Substitutions in a minibinder against a tRNA adenosine deaminase-associated protein

The target was a tRNA adenosine deaminase-associated protein from Streptosporangiales, or possibly one domain of it.

Target sequence: MPYFSVAFARSDAGWIGTETDLTEVAGLDDITDIMRETAVETAGDTVLLLVEEEDEWFAVVRLDDGEDPRVFLSDPRAALGSDLARMLHEQIGDVDEVPTDDPVGDAGLLSDLGTAPDKLTELGERTLPGDALSAIAERAGFAEEYDRLR

Starting binder sequence: SERRKRLEKKAKEIKEFLKEKGIEDGLLFYKLDKLLFVASSETRNSPYGQEIIKRRSKRFKEEAEKVIKDPEIRKKIIEAVEKEIAN

Modelled complex:
């Protein structure tokens, strides 16, 4: 699948980014294993995985040391046509509300990294996914590193 | 924006028309919404935006051919979508 996906780990020296390959993942555990590997290689304590597919949807996965992953998904309907989006949606869990096109998951997962919950929701609703990830990177302070990997 | 509101309203009208004809397909509706979203964006006229619109138009038409069996309904829907994008 033509995903764009990168992992950014925050260490004492700043953000270190790497391209990730999600083509062989079978579930969220595989994704978090990749993120943990990135954290080990960089000595980082927080890892963000940024994913988009053909500008249709994006997701952010956040893994802090010792905590469960937190997920934001811009459009839950992406799971109808994407195995990766389905895996991410399953991690977010069941929603008892009537299905909508509204973003789902933890809108607060970037609150300490420059993107408030209302802004992340707005990016999920109103911004092309590639532009949304660029804005997230800029607000978190790794825009230059992000641009090198695009 | 006014363009985004117009395109969102048109998407609702198309979905309701199709539902009245017995056609309620989640993937078709998803593809329609994603097509009209990029067509409503501020970058729609850029080279990249036009490429995405072209790609999504093709994917929408392909799904419409699978799920809308009546060729007159299918043609009407595709033409309506193309007209709204061109405006």

All structures and outcomes described here were computed, and none was measured in an experiment.

The first round made Y30F and S40G in the binder's second helix. Y30 had rested against the target's R77 and A78, while S40 had no lasting contact. The pair was computed to be favorable and became the template, the best design so far and the basis for the next round. F30 also reached the target's E56 and D75, and G40 stayed uninvolved. The ring may have settled better without its hydroxyl, though the two effects were not separated.

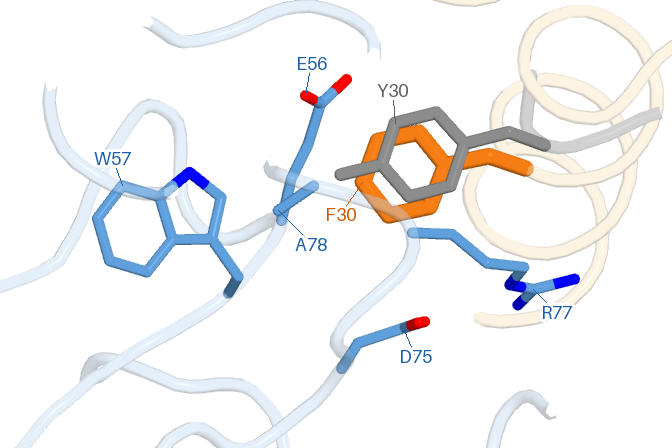
Y30F, with the old side chain in gray, the new one in orange and the target's E56, W57, D75, R77 and A78 in blue. Dashes in these pictures mark polar contacts in a single prediction; only those that persist from model to model count as bonds in the text.

Round two tested R55N in the third helix, where the arginine had formed a salt bridge with the target's E54. Predicted affinity decreased, and the template was kept. N55 made no persistent contact, and the binder's R56 lost its bonds to the target's E54 and E56. A short, neutral side chain probably could not hold this acidic patch.

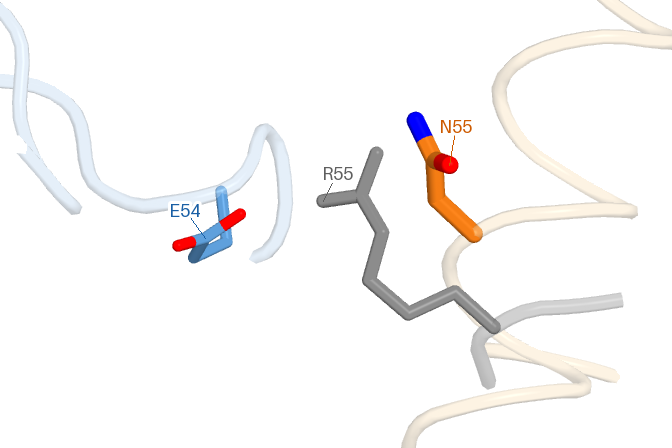
R55N beside the target's E54.

Round three combined R55N with F30E, replacing both the bridge to the target's E54 and the ring lying across its E56, D75, R77 and A78. The design came out far behind in the prediction and was dropped. No reliable binding position emerged. Since R55N alone had cost less, F30E likely added to the damage, perhaps by putting a carboxylate near two target acids.

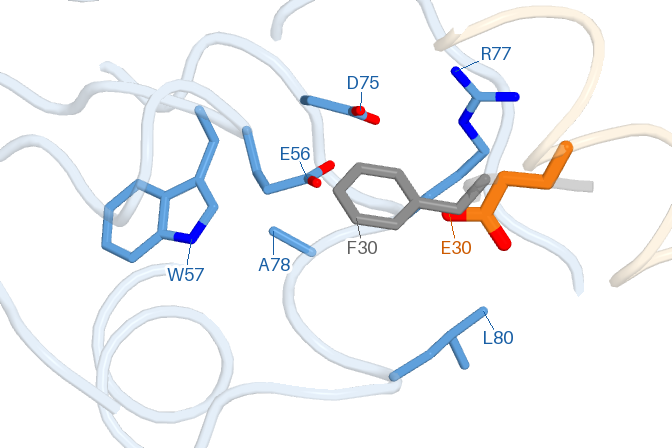
F30E among the target's E56, D75, R77 and A78.

In round four, E8F replaced a first-helix glutamate that had paired with the target's R126. It was predicted to be severely damaging and was not kept. The model could not place the binder with confidence, so no contacts explained the result, although a bulky ring may have been hard to accommodate.

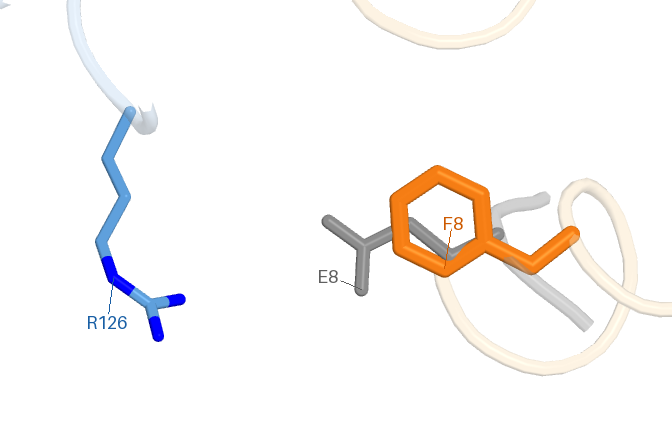
E8F next to the target's R126.

Round five made F30Q, D33E and R56K. F30 had covered the target's patch around A78, and D33 had bridged to the target's R77. The binder's R56 had bonded to the backbone of the target's E54 and D55 and paired with E56. The set was computed to be strongly unfavorable and was discarded. The binding position was again uncertain, and no single substitution could be blamed.

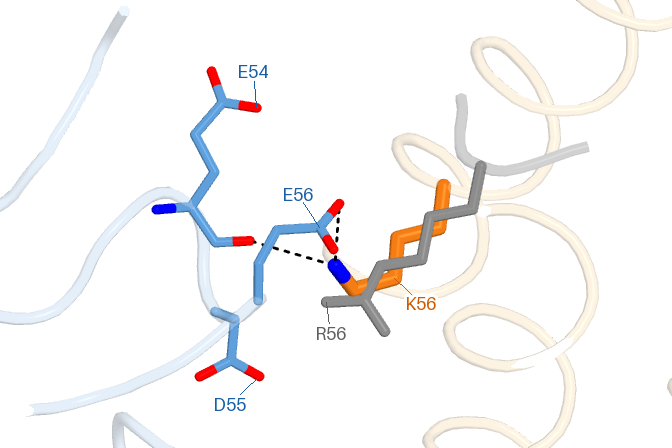
R56K with the target's E54, D55 and E56.

Round six introduced S41K in the loop after the second helix, where serine had only grazed the target's L128. This was expected to hurt, so the template stood. K41 leaned on L128, but the binder's F37 lost the target's T127, and its R56 lost bonds to the target's E54 and E56. Those losses may have outweighed the added packing.

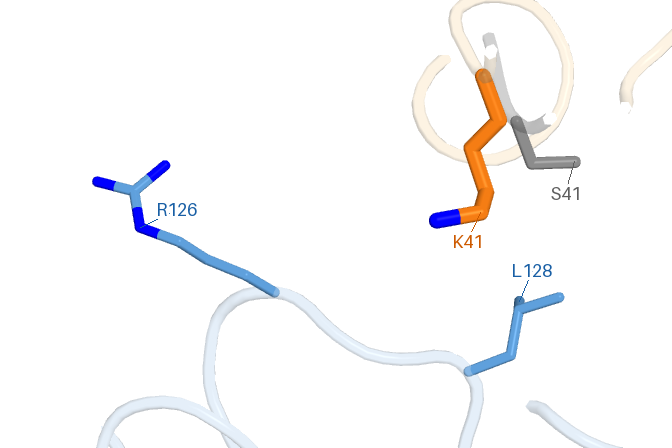
S41K near the target's R126 and L128.

Round seven brought together R4L, S41Q and R59E. R4, in the first helix, had no stable partner, S41 had brushed the target's L128, and R59, in the third helix, had bridged to the target's E54. Predicted affinity increased greatly, and all three entered the template. L4 lightly touched the target's R126 and Q41 packed against L128, while E59 sat near the like-charged E56 of the target. Better packing and less positive charge near R126 might have contributed, but the gain belonged to the group, and the contacts suggested no benefit from E59.

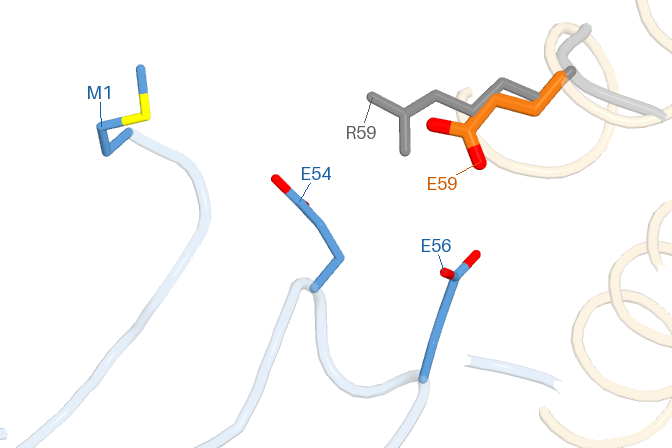
R59E alongside the target's M1, E54 and E56.

Round eight paired E8R with R55Q, at residues that had formed salt bridges with the target's R126 and E54, respectively. The pair was predicted to be very damaging and was set aside. The binder shifted, with R8 bonding to the backbone of the target's E125 but lying close to the positive R126. Q55 scarcely reached E54. Repulsion and the lost bridges were plausible causes, though their shares were unknown.

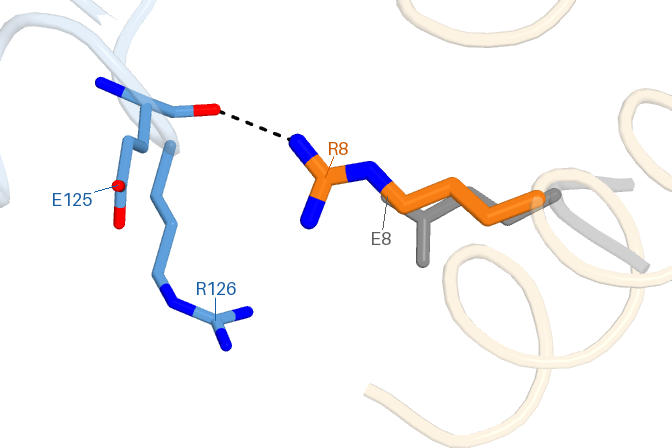
E8R by the target's E125 and R126.

Round nine tried F37L in the second helix, where the ring had lain against the target's R126, T127 and L128. It came out ahead in the prediction and joined the template. L37 kept R126 and L128 but gave up T127. The binder's L4 now packed on R126, its Q41 bonded to that residue's backbone, and its K15 bridged to the target's D101, although L27 and R56 lost contacts. The smaller side chain probably let its neighbors sit closer.

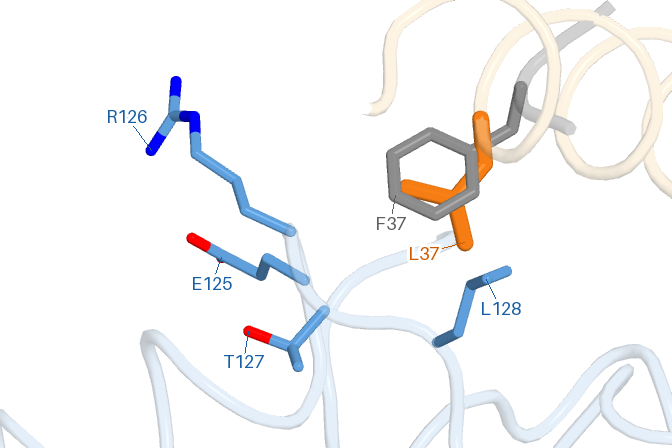
F37L against the target's E125, R126, T127 and L128.

Round ten restored starting residues through F30Y, L37F and Q41S. F30 had covered the target's E56, D75, R77 and A78, while L37 and Q41 had both engaged its R126 and L128. Predicted affinity fell sharply, and the template was retained. Y30 hydrogen-bonded to the target's E56, but the binder's K31 lost its bridge to that residue, suggesting competition for the carboxylate. F37 regained T127, S41 hardly touched L128, and the binder's L4 and K15 lost their newly gained contacts.

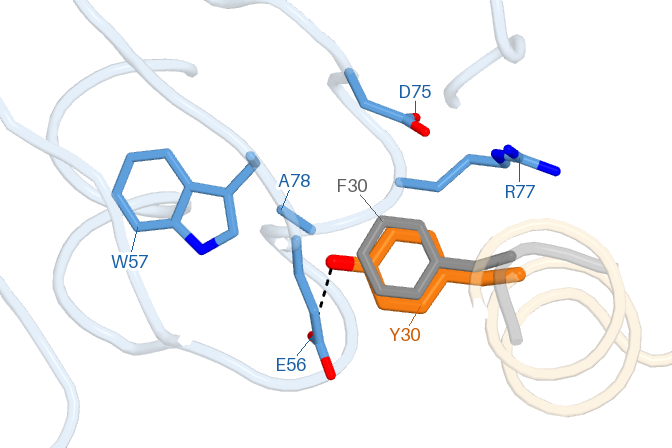
F30Y with the target's E56, D75, R77 and A78.

In round eleven, V38A shortened a second-helix residue that had packed against the target's L128. It was predicted to be tolerated, with no clear gain, so valine stayed. A38 only skimmed L128, but the binder's I52 picked up contact there and may have compensated.

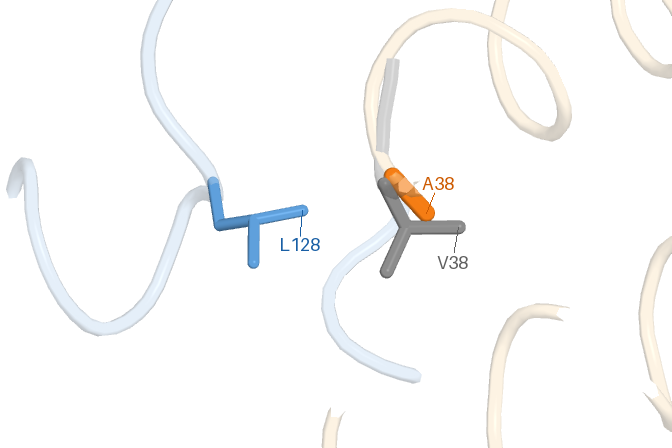
V38A facing the target's L128.

Round twelve made E8L, replacing the glutamate that had bridged to the target's R126. Predicted affinity was essentially unchanged, and E8 remained. L8 packed against R126, so nonpolar contact apparently could stand in for the charge pair. The earlier result with phenylalanine therefore probably reflected size or shape more than the missing bridge.

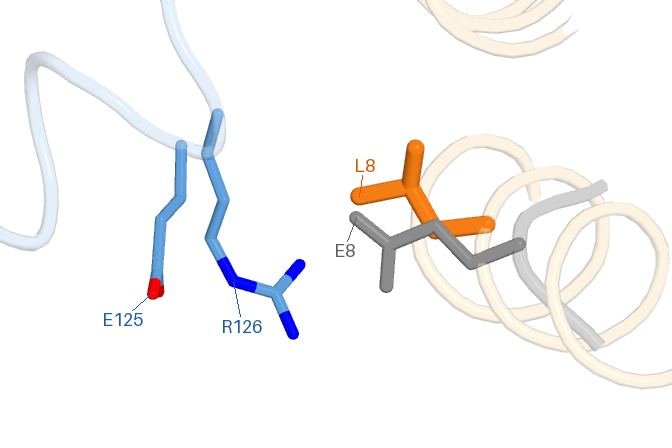
E8L beside the target's E125 and R126.

Round thirteen combined V38K and R55Q. Valine had contacted the target's L128, and arginine had paired with its E54. The combination was expected to hurt greatly and was not adopted. K38 bridged to the target's D55, Q55 had no regular partner, and the binder's L4 and L37 both lost the target's R126. The new bridge apparently did not make up for these losses, though neither substitution was tested alone.

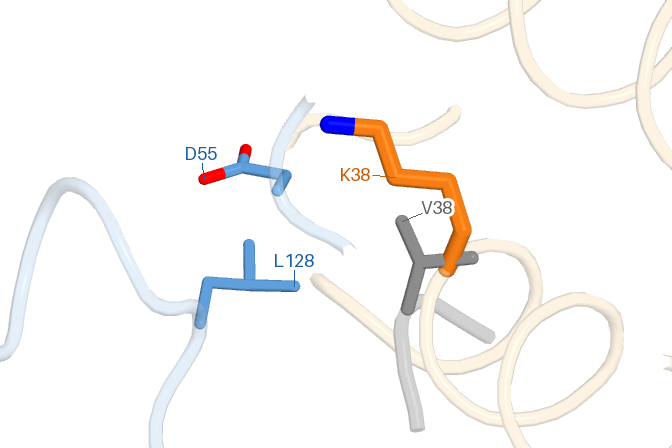
V38K with the target's D55 and L128.

Round fourteen made L37F and Q41S, at the residues that had shared the target's R126 and L128. The design came out behind in the prediction and was dropped. F37 again reached T127, S41 had no sustained contact, and the binder's L4 and K15 lost the target's R126 and D101. The decline was smaller than in round ten, which differed only by F30Y, supporting phenylalanine over tyrosine at binder position 30.

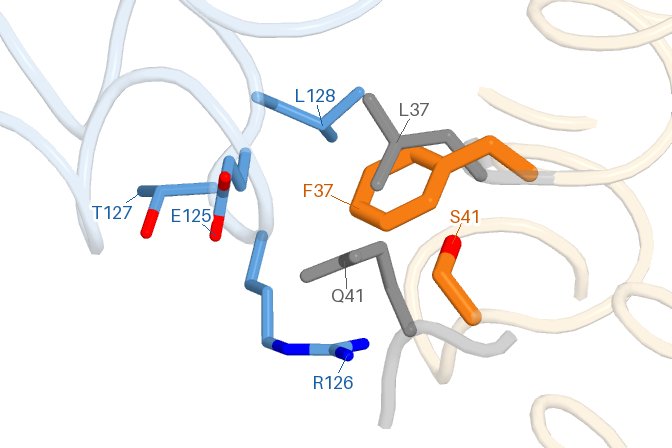
L37F and Q41S near the target's E125, R126, T127 and L128.

Round fifteen tested Q41D, where glutamine had bonded to the backbone of the target's R126 and packed on L128. It was computed to be unfavorable, and Q41 was kept. D41 still touched L128 but lost the hydrogen bond and lay near the target's negative D131, while the binder's L4 lost R126. With lysine also behind earlier, a neutral hydrogen-bond donor seemed to suit this position best.

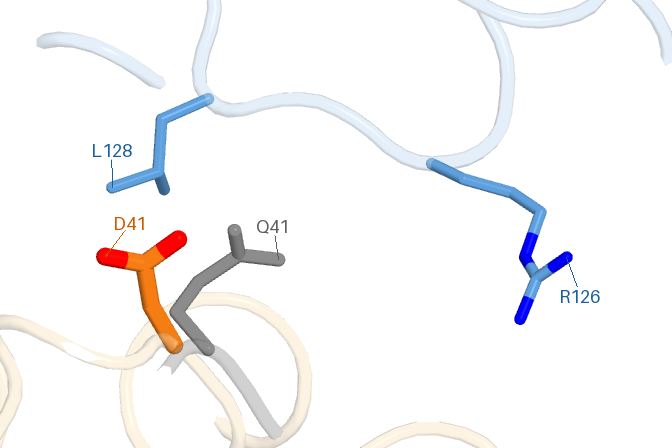
Q41D next to the target's R126 and L128.

In round sixteen, F29W enlarged a second-helix ring that had only brushed the target's R77. The substitution was computed to be neutral and was not carried forward. W29 touched R77 just as lightly, suggesting a peripheral position, and the binder's K15 lost its bridge to the target's D101 without evident cost.

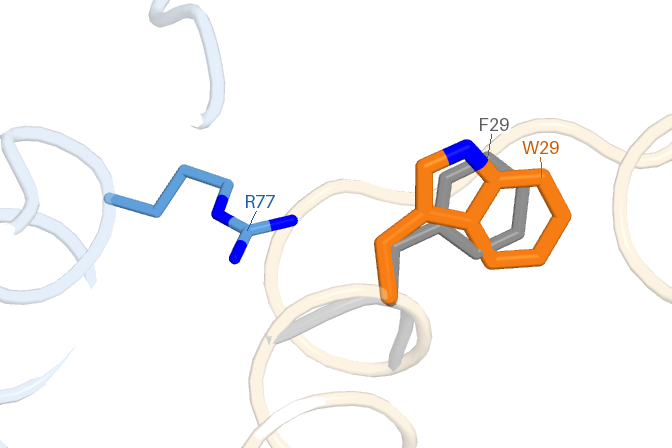
F29W by the target's R77.

Round seventeen made L27Q, F29I and Y48D. In the second helix, L27 and F29 had grazed the target's L80 and R77, and in the third, Y48 had hydrogen-bonded to its D55. Predicted affinity decreased steeply, leaving the template unchanged. Q27 and I29 remained marginal, D48 had no stable contact, and the binder's K31 and K34 lost contacts with the target's E56 and D75. An acid replacing the partner of D55 was a plausible cause, but it was not isolated.

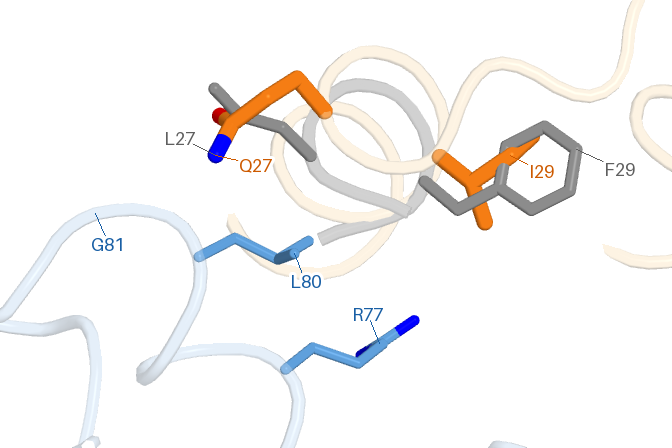
L27Q and F29I near the target's R77, L80 and G81.

Round eighteen paired D33G with Y48K. D33 had bridged to the target's R77, and Y48 had bonded to its D55. The pair was computed to be highly unfavorable and was discarded. Neither new residue held a contact, and the binder's Q41 lost its bond to the target's R126 backbone. Both lost pairings may have mattered, and glycine may also have loosened the helix.

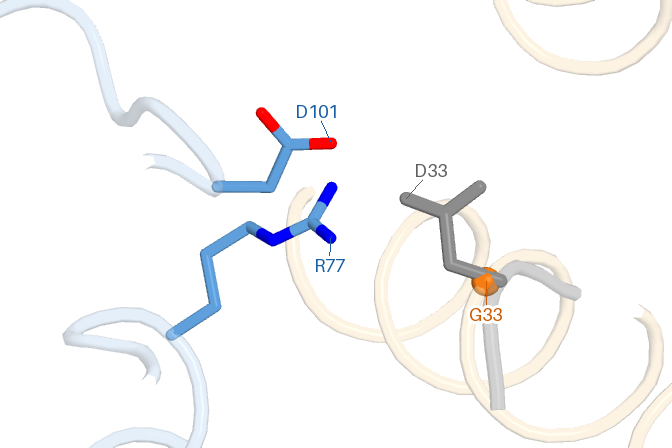
D33G with the target's R77 and D101.

The best design overall was the template from round nine, carrying R4L, Y30F, F37L, S40G, S41Q and R59E. It came out far ahead of the start in the prediction, with a confidently modelled interface.

Final binder sequence: SERLKRLEKKAKEIKEFLKEKGIEDGLLFFKLDKLLLVAGQETRNSPYGQEIIKRRSKEFKEEAEKVIKDPEIRKKIIEAVEKEIAN

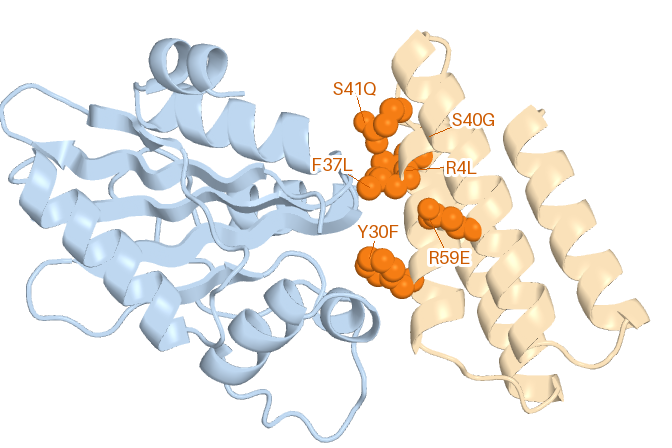
The final complex, with the target in pale blue, the binder in pale orange and the side chains that differ from the start as orange spheres.

The predictions favored a binder with phenylalanine at position 30 over the target's R77 and A78, and with leucine at 37 and glutamine at 41 against the target's R126 and L128. The binder's L4 added packing on R126, though its benefit was never isolated. Facing the target's acidic E54, D55, E56 and D75, they favored arginine at binder position 55. The binder's K31, K34, Y48 and R56 also bonded there, and its D33 paired with the target's R77, but none of these was tested alone. There was latitude for glutamate or leucine at binder position 8, phenylalanine or tryptophan at 29, and valine or alanine at 38. The predictions argued against polar replacements at 30, phenylalanine at 8 or 37, a charge at 41 and a short neutral residue at 55. Less certainly, they also argued against positive charge at 8 or 38 and against giving up D33 or Y48.